Interviewer: The target is UDP-2,3-diacylglucosamine hydrolase from Gammaproteobacteria: MRSFFISDLHLQASRPTIAEAFNSFVEKIVLEYQAEAAQLFILGDFFDAWVGDDEDDPFYTGIKNEVANFSKRGLNIFFQHGNRDFLVGEKFAEETGLTLIPEKHCINLEGEDTLLMHGDSLCVDDKEYMQFRQQVRNPAWQQQILQLPLEQRRAMAAQLREQSQSMNAMKAEDIMDVNEQEVEGVLQDAGVNTLIHGHTHRPAVHELSLKSGSARRMVLGDWDIYGWYICHDEHGLRLEKFTL

The starting design is a 70-residue minibinder: MSKEIIGTYKIKYAKVEAEKDKKTGKVILRIFLGKDGIYDEDNYAEFELDEVSPELMTAIAWAAALYIFS

Co-folded model of the target and the binder:
């Protein structure tokens, strides 16, 4: 079994080359390995924004059809919510054949239990972000947004994207890194020594010392200059990249 | 005046203003992104609604904050 981990692709119509790179990346996996002998974990922020499972724009429909095709070819695909695509729901999962996984998810990689997270909940020192996170992960809040007609949700998202791009060009800001005590806590609570996450856009492998022994935190990069992924095979877990 | 501000909601990351057009009965919602309670007054998103509630304005303000934290 070969396992692949990606996150923070931030797919959007204005950057179609990233969507093309995603398709090429997964196509290569399916062609080089038997699809049933491979699995893919998408650890959130696959989409830059998701307005609801009733989304039917051709860009998003194209992506859904590609993922559905990979699933039909036998690839096991898993999806964990990020801070940008928390509205991805059961209709999307049914249409694509992917499996939604919880916010903290443990898997066994040939005898090594590994914790998977998007990583945003580890940034507990960012009090403003944690307040935002609490609001948008609340089902009652989500229902308020989803009650708007699709066209209004799309129009709002498109205008806010354009507005934020103008602001970002003038005021660059880095994502806060994880809190190290929180990282140690989630590893200890899960009883594992390996954490894979994204969100921070700080790709690296970190060696940690817990009371229980050595541990490892592996961080995925965003898809901008490089396509970042983690692969598990007979050689173990490796953080890899390719030029986009 | 044919247009009247009927509500404003602010968080550190966004301001949402609702303006009712007395001639059409429609509500125009304007969403301003910001940081630390300082908003870009010259660049905003806007769309039309038949009606608005304080709960919806609050929800929209936090939805807009998504575009600050990425």
């Amino acid at each position: 079994m070969r396992s692949f981990f990606i996150s923070d692709l931030h797919l959007q119509a204005s950057r179609p080359t990233i969507a093309e790179a995603f398709n090429s990346f997964v196509e290569k996996i399916v062609l080089e390995y038997q699809a049933e002998a491979a699995q893919l974990f998408i650890l959130g922020d696959f989409f830059d924004a998701w307005v609801g499972d009733d989304e039917d724009d051709p860009f998003y429909t194209g992506i859904k059809n590609e993922v559905a095709n990979f699933s039909k070819r036998g690839l096991n695909i898993f999806f964990q919510h990020g801070n940008r695509d928390f509205l991805v729901g059961e209709k999307f999962a049914e249409e694509t054949g992917l499996t939604l996984i919880p916010e903290k998810h443990c898997i066994n990689l040939e005898g090594e239990d590994t914790l998977l997270m998007h990583g945003d909940s580890l940034c507990v020192d960012d009090k403003e972000y944690m307040q935002f996170r609490q609001q948008v992960r609340n089902p009652a809040w989500q229902q308020q947004i989803l009650q708007l007609p699709l066209e209004q949700r799309r129009a709002m998202a498109a205008q806010l994207r354009e507005q934020s791009q103008s602001m970002n060009a003038m005021k660059a800001e880095d994502i806060m890194d994880v809190n190290e005590q929180e990282v140690e806590g989630v590893l200890q609570d899960a009883g594992v020594n390996t954490l894979i996450h994204g969100h921070t856009h700080r790709p690296a492998v970190h060696e940690l010392s817990l009371k229980s022994g050595s541990a490892r935190r592996m961080v995925l990069g965003d898809w901008d200059i490089y396509g970042w992924y983690i692969c598990h095979d007979e050689h173990g877990l490796r953080l890899e990249k390719f030029t986009l | 005046m044919s247009k009247e501000i009927i509500g404003t909601y602010k968080i550190k990351y966004a301001k949402v203003e609702a303006e009712k057009d007395k001639k059409t009965g429609k509500v125009i919602l304007r969403i301003f992104l910001g940081k630390d309670g300082i908003y870009d007054e010259d660049n905003y998103a806007e769309f039309e609604l038949d009606e608005v509630s304080p709960e919806l304005m609050t929800a929209i303000a936090w939805a807009a904050a998504l575009y600050i934290f990425s």

How does it sit?

Designer: Its helix lies along the target's Phe132, Trp141, Ile145 and Leu160. Its strands cover the target helix from Gln152 to Met167, and a loop reaches the target's Glu128. All structures and binding outcomes here are computed, not measured.

Interviewer: If F47L were the only difference, would binding remain the same?

Designer: No, it is predicted to increase. On the binder's fourth strand, Phe47 rests against the target's Met156, and leucine reaches Gln152 as well. The smaller side chain may fit better, although backbone hydrogen bonds to the target's Gln163 disappear. This becomes the parent sequence.

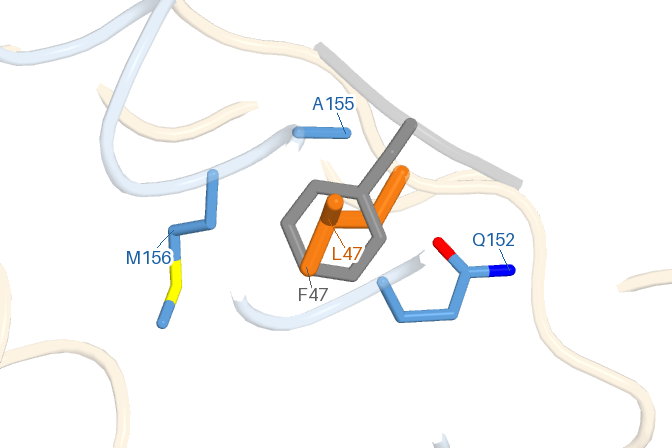
F47L beside Gln152 and Met156, with the old side chain gray, the new one orange and target residues blue. Only one of the repeated predictions is pictured each time, with dashes for its possible hydrogen bonds; some don't hold up in repeat predictions, and the text doesn't count them.

Interviewer: Would you expect Y44I with L49Q to destabilise the complex?

Designer: No, it is likely stabilised. On that same strand, Tyr44 only grazes the target's Gln159 and Gln163, whereas isoleucine settles against both. Gln49 hydrogen-bonds to the target's Gln152, which leucine's side chain cannot do. Either replacement could be responsible, and both carry forward.

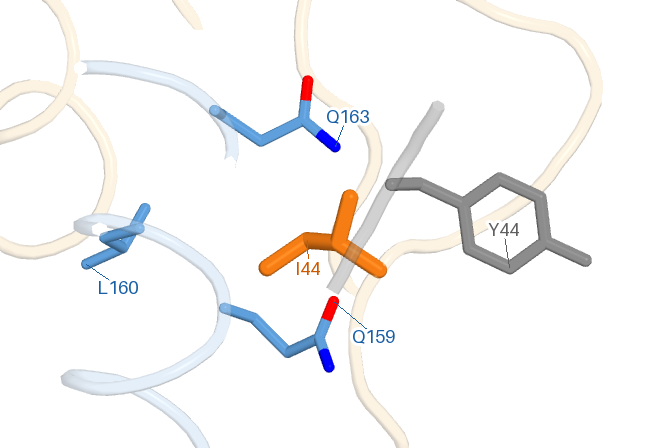
Y44I near the target's Gln159 and Gln163.

Interviewer: Is the L33Y and K35D variant worth pursuing?

Designer: No, its predicted binding is far worse. On the third strand, Leu33 touches the target's Gln163. Tyrosine adds Met167 and a hydrogen bond to Leu160's backbone, but the binder's Tyr67 loses Gln163 and Met167, so the rings may compete. Loop position 35 has no lasting target contact either way.

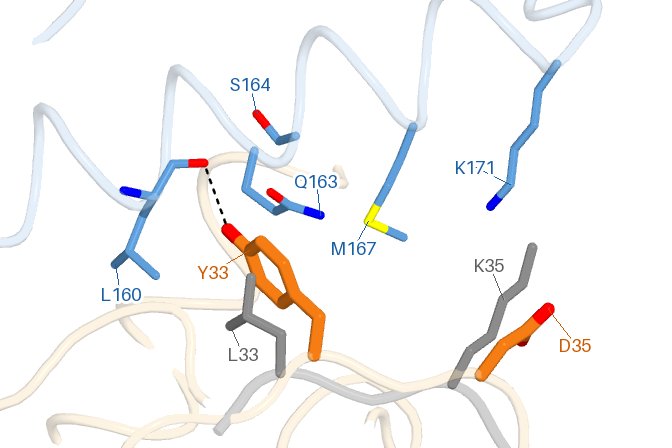
L33Y and K35D with the target's Leu160, Gln163, Met167 and Lys171.

Interviewer: Can you tell me whether A59V with A65W damages the interface?

Designer: Yes, binding likely suffers badly. In the binder's helix, Ala59 nestles among the target's Trp141, Gln144 and Ile145, while Ala65 meets Phe132. The variant cannot be placed reliably, so I can only infer that one or both sites lack room.

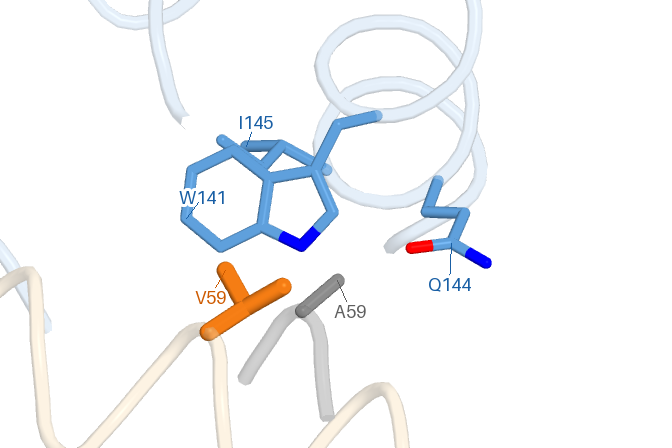
A59V beside the target's Trp141, Gln144 and Ile145.

Interviewer: What would you expect L56F with A59G to do to binding?

Designer: Probably weaken it greatly. The helix's Leu56 leans on the target's Leu148, and the variant has no dependable docked position. Phenylalanine may crowd that spot, while glycine removes the methyl facing Trp141 and may loosen the helix.

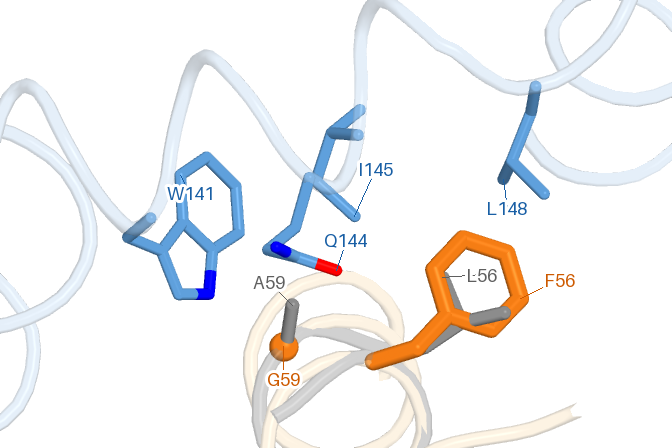
L56F and A59G laid onto the earlier design's pose, near the target's Trp141 and Leu148.

Interviewer: With only V52T and S70Q changed, would binding stay the same?

Designer: No, it is predicted to rise. Loop position 52 has no consistent target contact before or after. At the binder's tip, Ser70 makes a backbone hydrogen bond to the target's Arg84, while glutamine merely brushes Arg84 and nearby residues. These contacts don't explain the gain. Both replacements join the parent sequence.

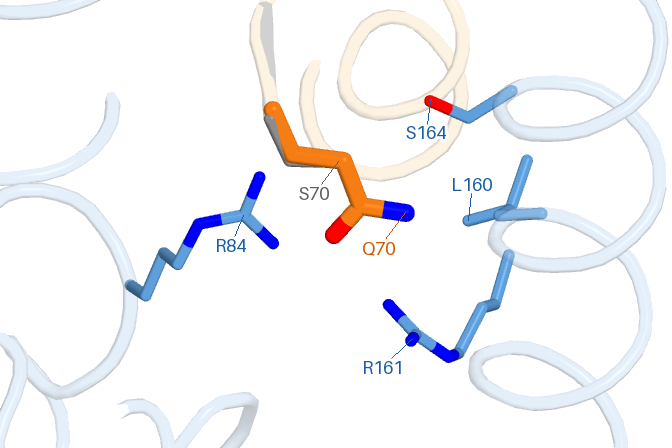
S70Q near the target's Arg84, Arg161 and Ser164.

Interviewer: Would Y67D with Q70S destabilise the complex?

Designer: Yes, likely severely. The helix's Tyr67 covers the target's Leu160, Gln163 and Met167. Aspartate gives up the latter two while forming a salt bridge with Arg84, to which the restored Ser70 also hydrogen-bonds. These polar links may not repay the lost aromatic surface, though the replacements aren't separated.

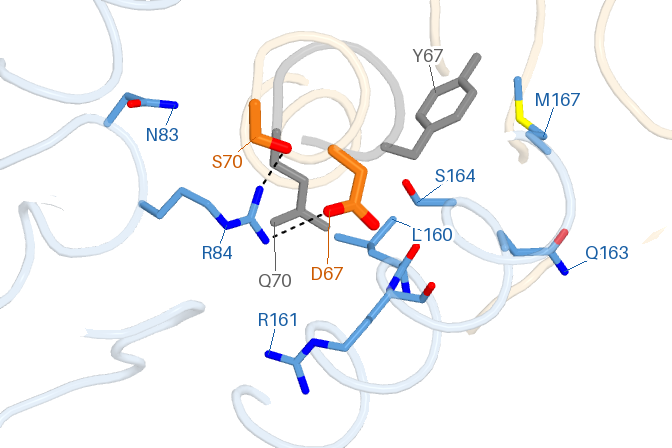
Y67D and Q70S with the target's Arg84, Leu160, Gln163 and Met167.

Interviewer: Is A63I worth pursuing for binding?

Designer: No, it is predicted to bind much worse. Ala63 sits mid-helix against the target's Trp141, and with isoleucine no trustworthy complex emerges. A branched side chain is probably too bulky there.

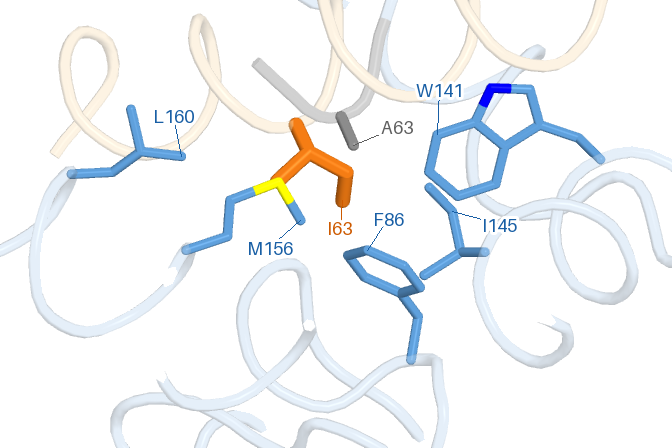
A63I among the target's Trp141, Ile145, Met156 and Leu160.

Interviewer: Does F69D damage the interface?

Designer: Yes, predicted binding suffers heavily. Near the helix's end, Phe69 lies against the target's Glu128, Tyr129 and Phe132. Aspartate leaves the binder's placement uncertain, plausibly because it removes aromatic packing and brings negative charge toward Glu128.

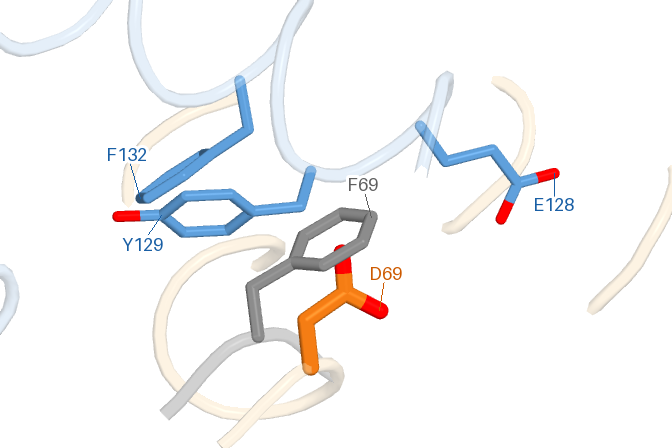
F69D beside the target's Glu128, Tyr129 and Phe132.

Interviewer: What should I44F with Q70L do to binding?

Designer: Probably weaken it sharply. Phe44 only skims the target's Gln159 and Gln163, as tyrosine did, suggesting that isoleucine's shape suits this spot better than a ring. Leu70 gains firmer contact with the target's Arg84, but the binder's Glu55 and Leu56 lose their hold on Gln144. Either replacement could be at fault.

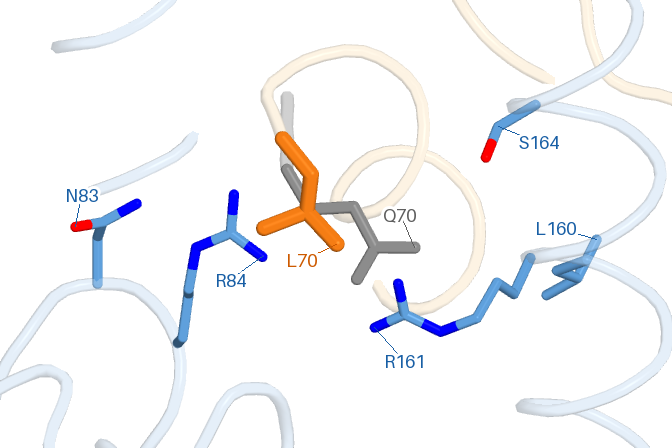
Q70L near the target's Arg84, Arg161 and Ser164.

Interviewer: Would binding remain the same with A63Q and I68V?

Designer: No, it is predicted to decrease. Gln63 reaches beyond the target's Trp141 to Ile145 and Met156, but puts a polar group in a greasy, apparently tight space. Further along the helix, the shorter Val68 loses Ile68's contact with the target's Met167. Both could contribute.

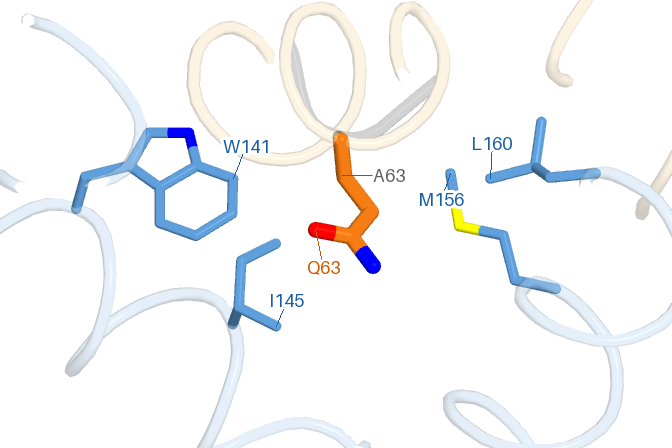
A63Q among the target's Trp141, Ile145 and Met156.

Interviewer: Would you expect Y13R with E55L to destabilise the complex?

Designer: Yes, it is likely much less stable. The binder's loop residue Tyr13 rests on and hydrogen-bonds to the target's Glu128, while Glu55 in the helix meets Gln144. Arginine could in principle pair with Glu128, but the variant finds no convincing position, leaving the cause unclear.

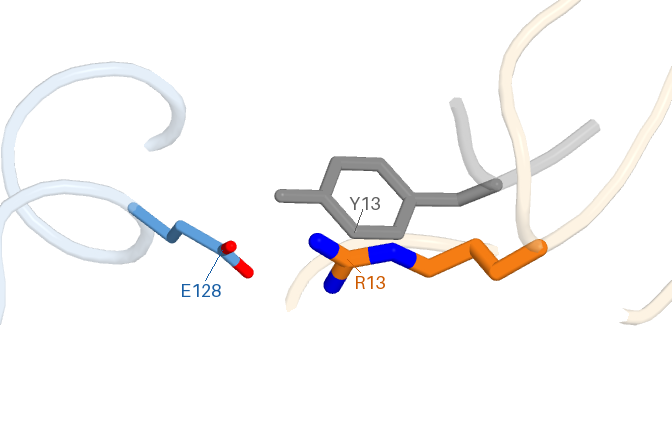
Y13R laid onto the earlier design's pose, beside the target's Glu128.

Interviewer: Is the K12L variant worth pursuing?

Designer: No, predicted binding is worse. In that same loop, Lys12 forms a salt bridge with the target's Glu128, whereas leucine keeps no stable target contact. Losing the charge pair is the likely reason.

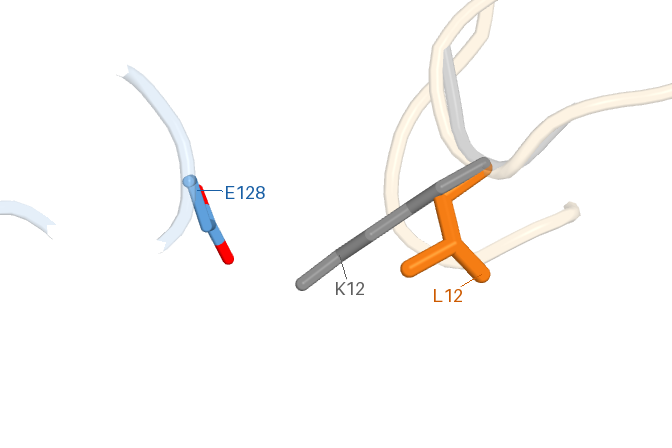
K12L beside the target's Glu128.

Interviewer: Can you tell me whether A64L damages the interface?

Designer: Yes, binding likely suffers greatly. The helix's Ala64 only just reaches the target's Leu160, which might suggest spare room, yet with leucine the complex cannot be modelled reliably. It may crowd the target or the binder's own fold.

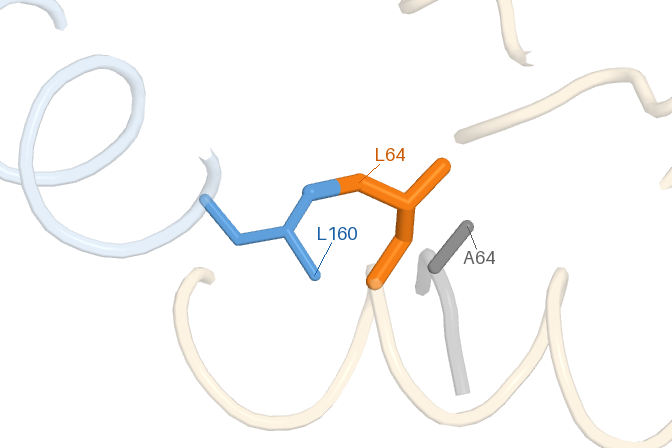
A64L beside the target's Leu160.

Interviewer: What would L66F do to binding, if anything?

Designer: Probably next to nothing. The helix's Leu66 touches the target's Phe132 and Leu160. Phenylalanine keeps Phe132 and trades Leu160 for Phe86, apparently an even hydrophobic exchange. The parent sequence keeps leucine.

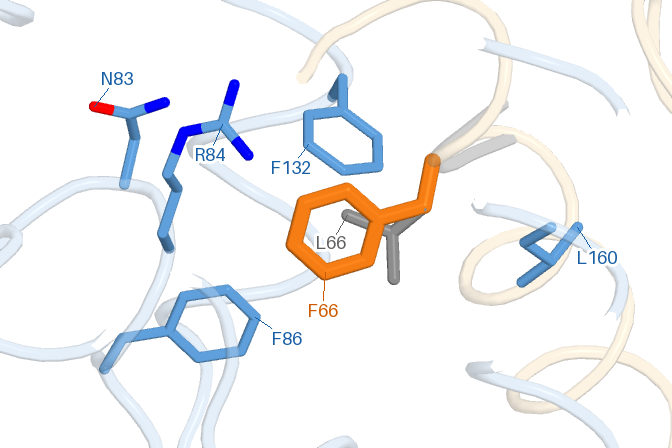
L66F among the target's Phe86, Phe132 and Leu160.

Interviewer: Which design comes out best overall?

Designer: The one carrying Y44I, F47L, L49Q, V52T and S70Q, predicted to bind far better than the start, with a confidently modelled interface: MSKEIIGTYKIKYAKVEAEKDKKTGKVILRIFLGKDGIYDEDNIAELEQDETSPELMTAIAWAAALYIFQ

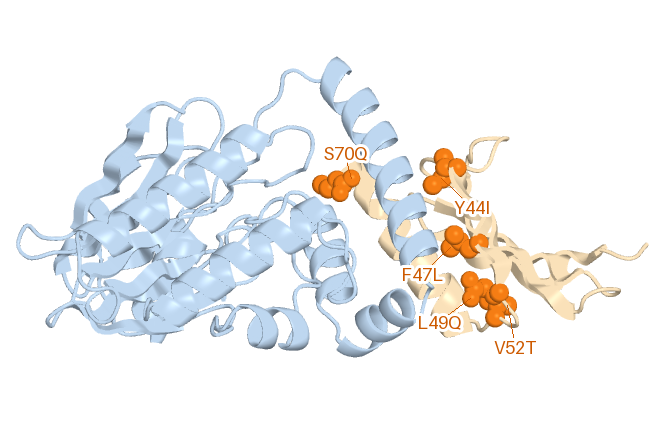
The final complex, with the target pale blue, the binder pale orange and side chains that differ from the start as orange spheres.

Interviewer: What does this target want from a binder?

Designer: The predictions favor a closely fitting helix, with alanine at binder positions 63 and 64 and, less certainly, 59 and 65. Large hydrophobic side chains surround these: Trp62, Phe69 and leucine or phenylalanine at 66 against the target's Phe132, with Tyr67 and Ile68 against its Met167. The target's Glu128 suits a positive charge at binder position 12, alongside Tyr13.

On the fourth strand, they favor leucine at 47 and, judged only as a pair, isoleucine at 44 with a hydrogen-bonding glutamine at 49. They argue against enlarging the helix's alanines or swapping its aromatics for aspartate, and added contacts alone are no assurance of better predicted binding.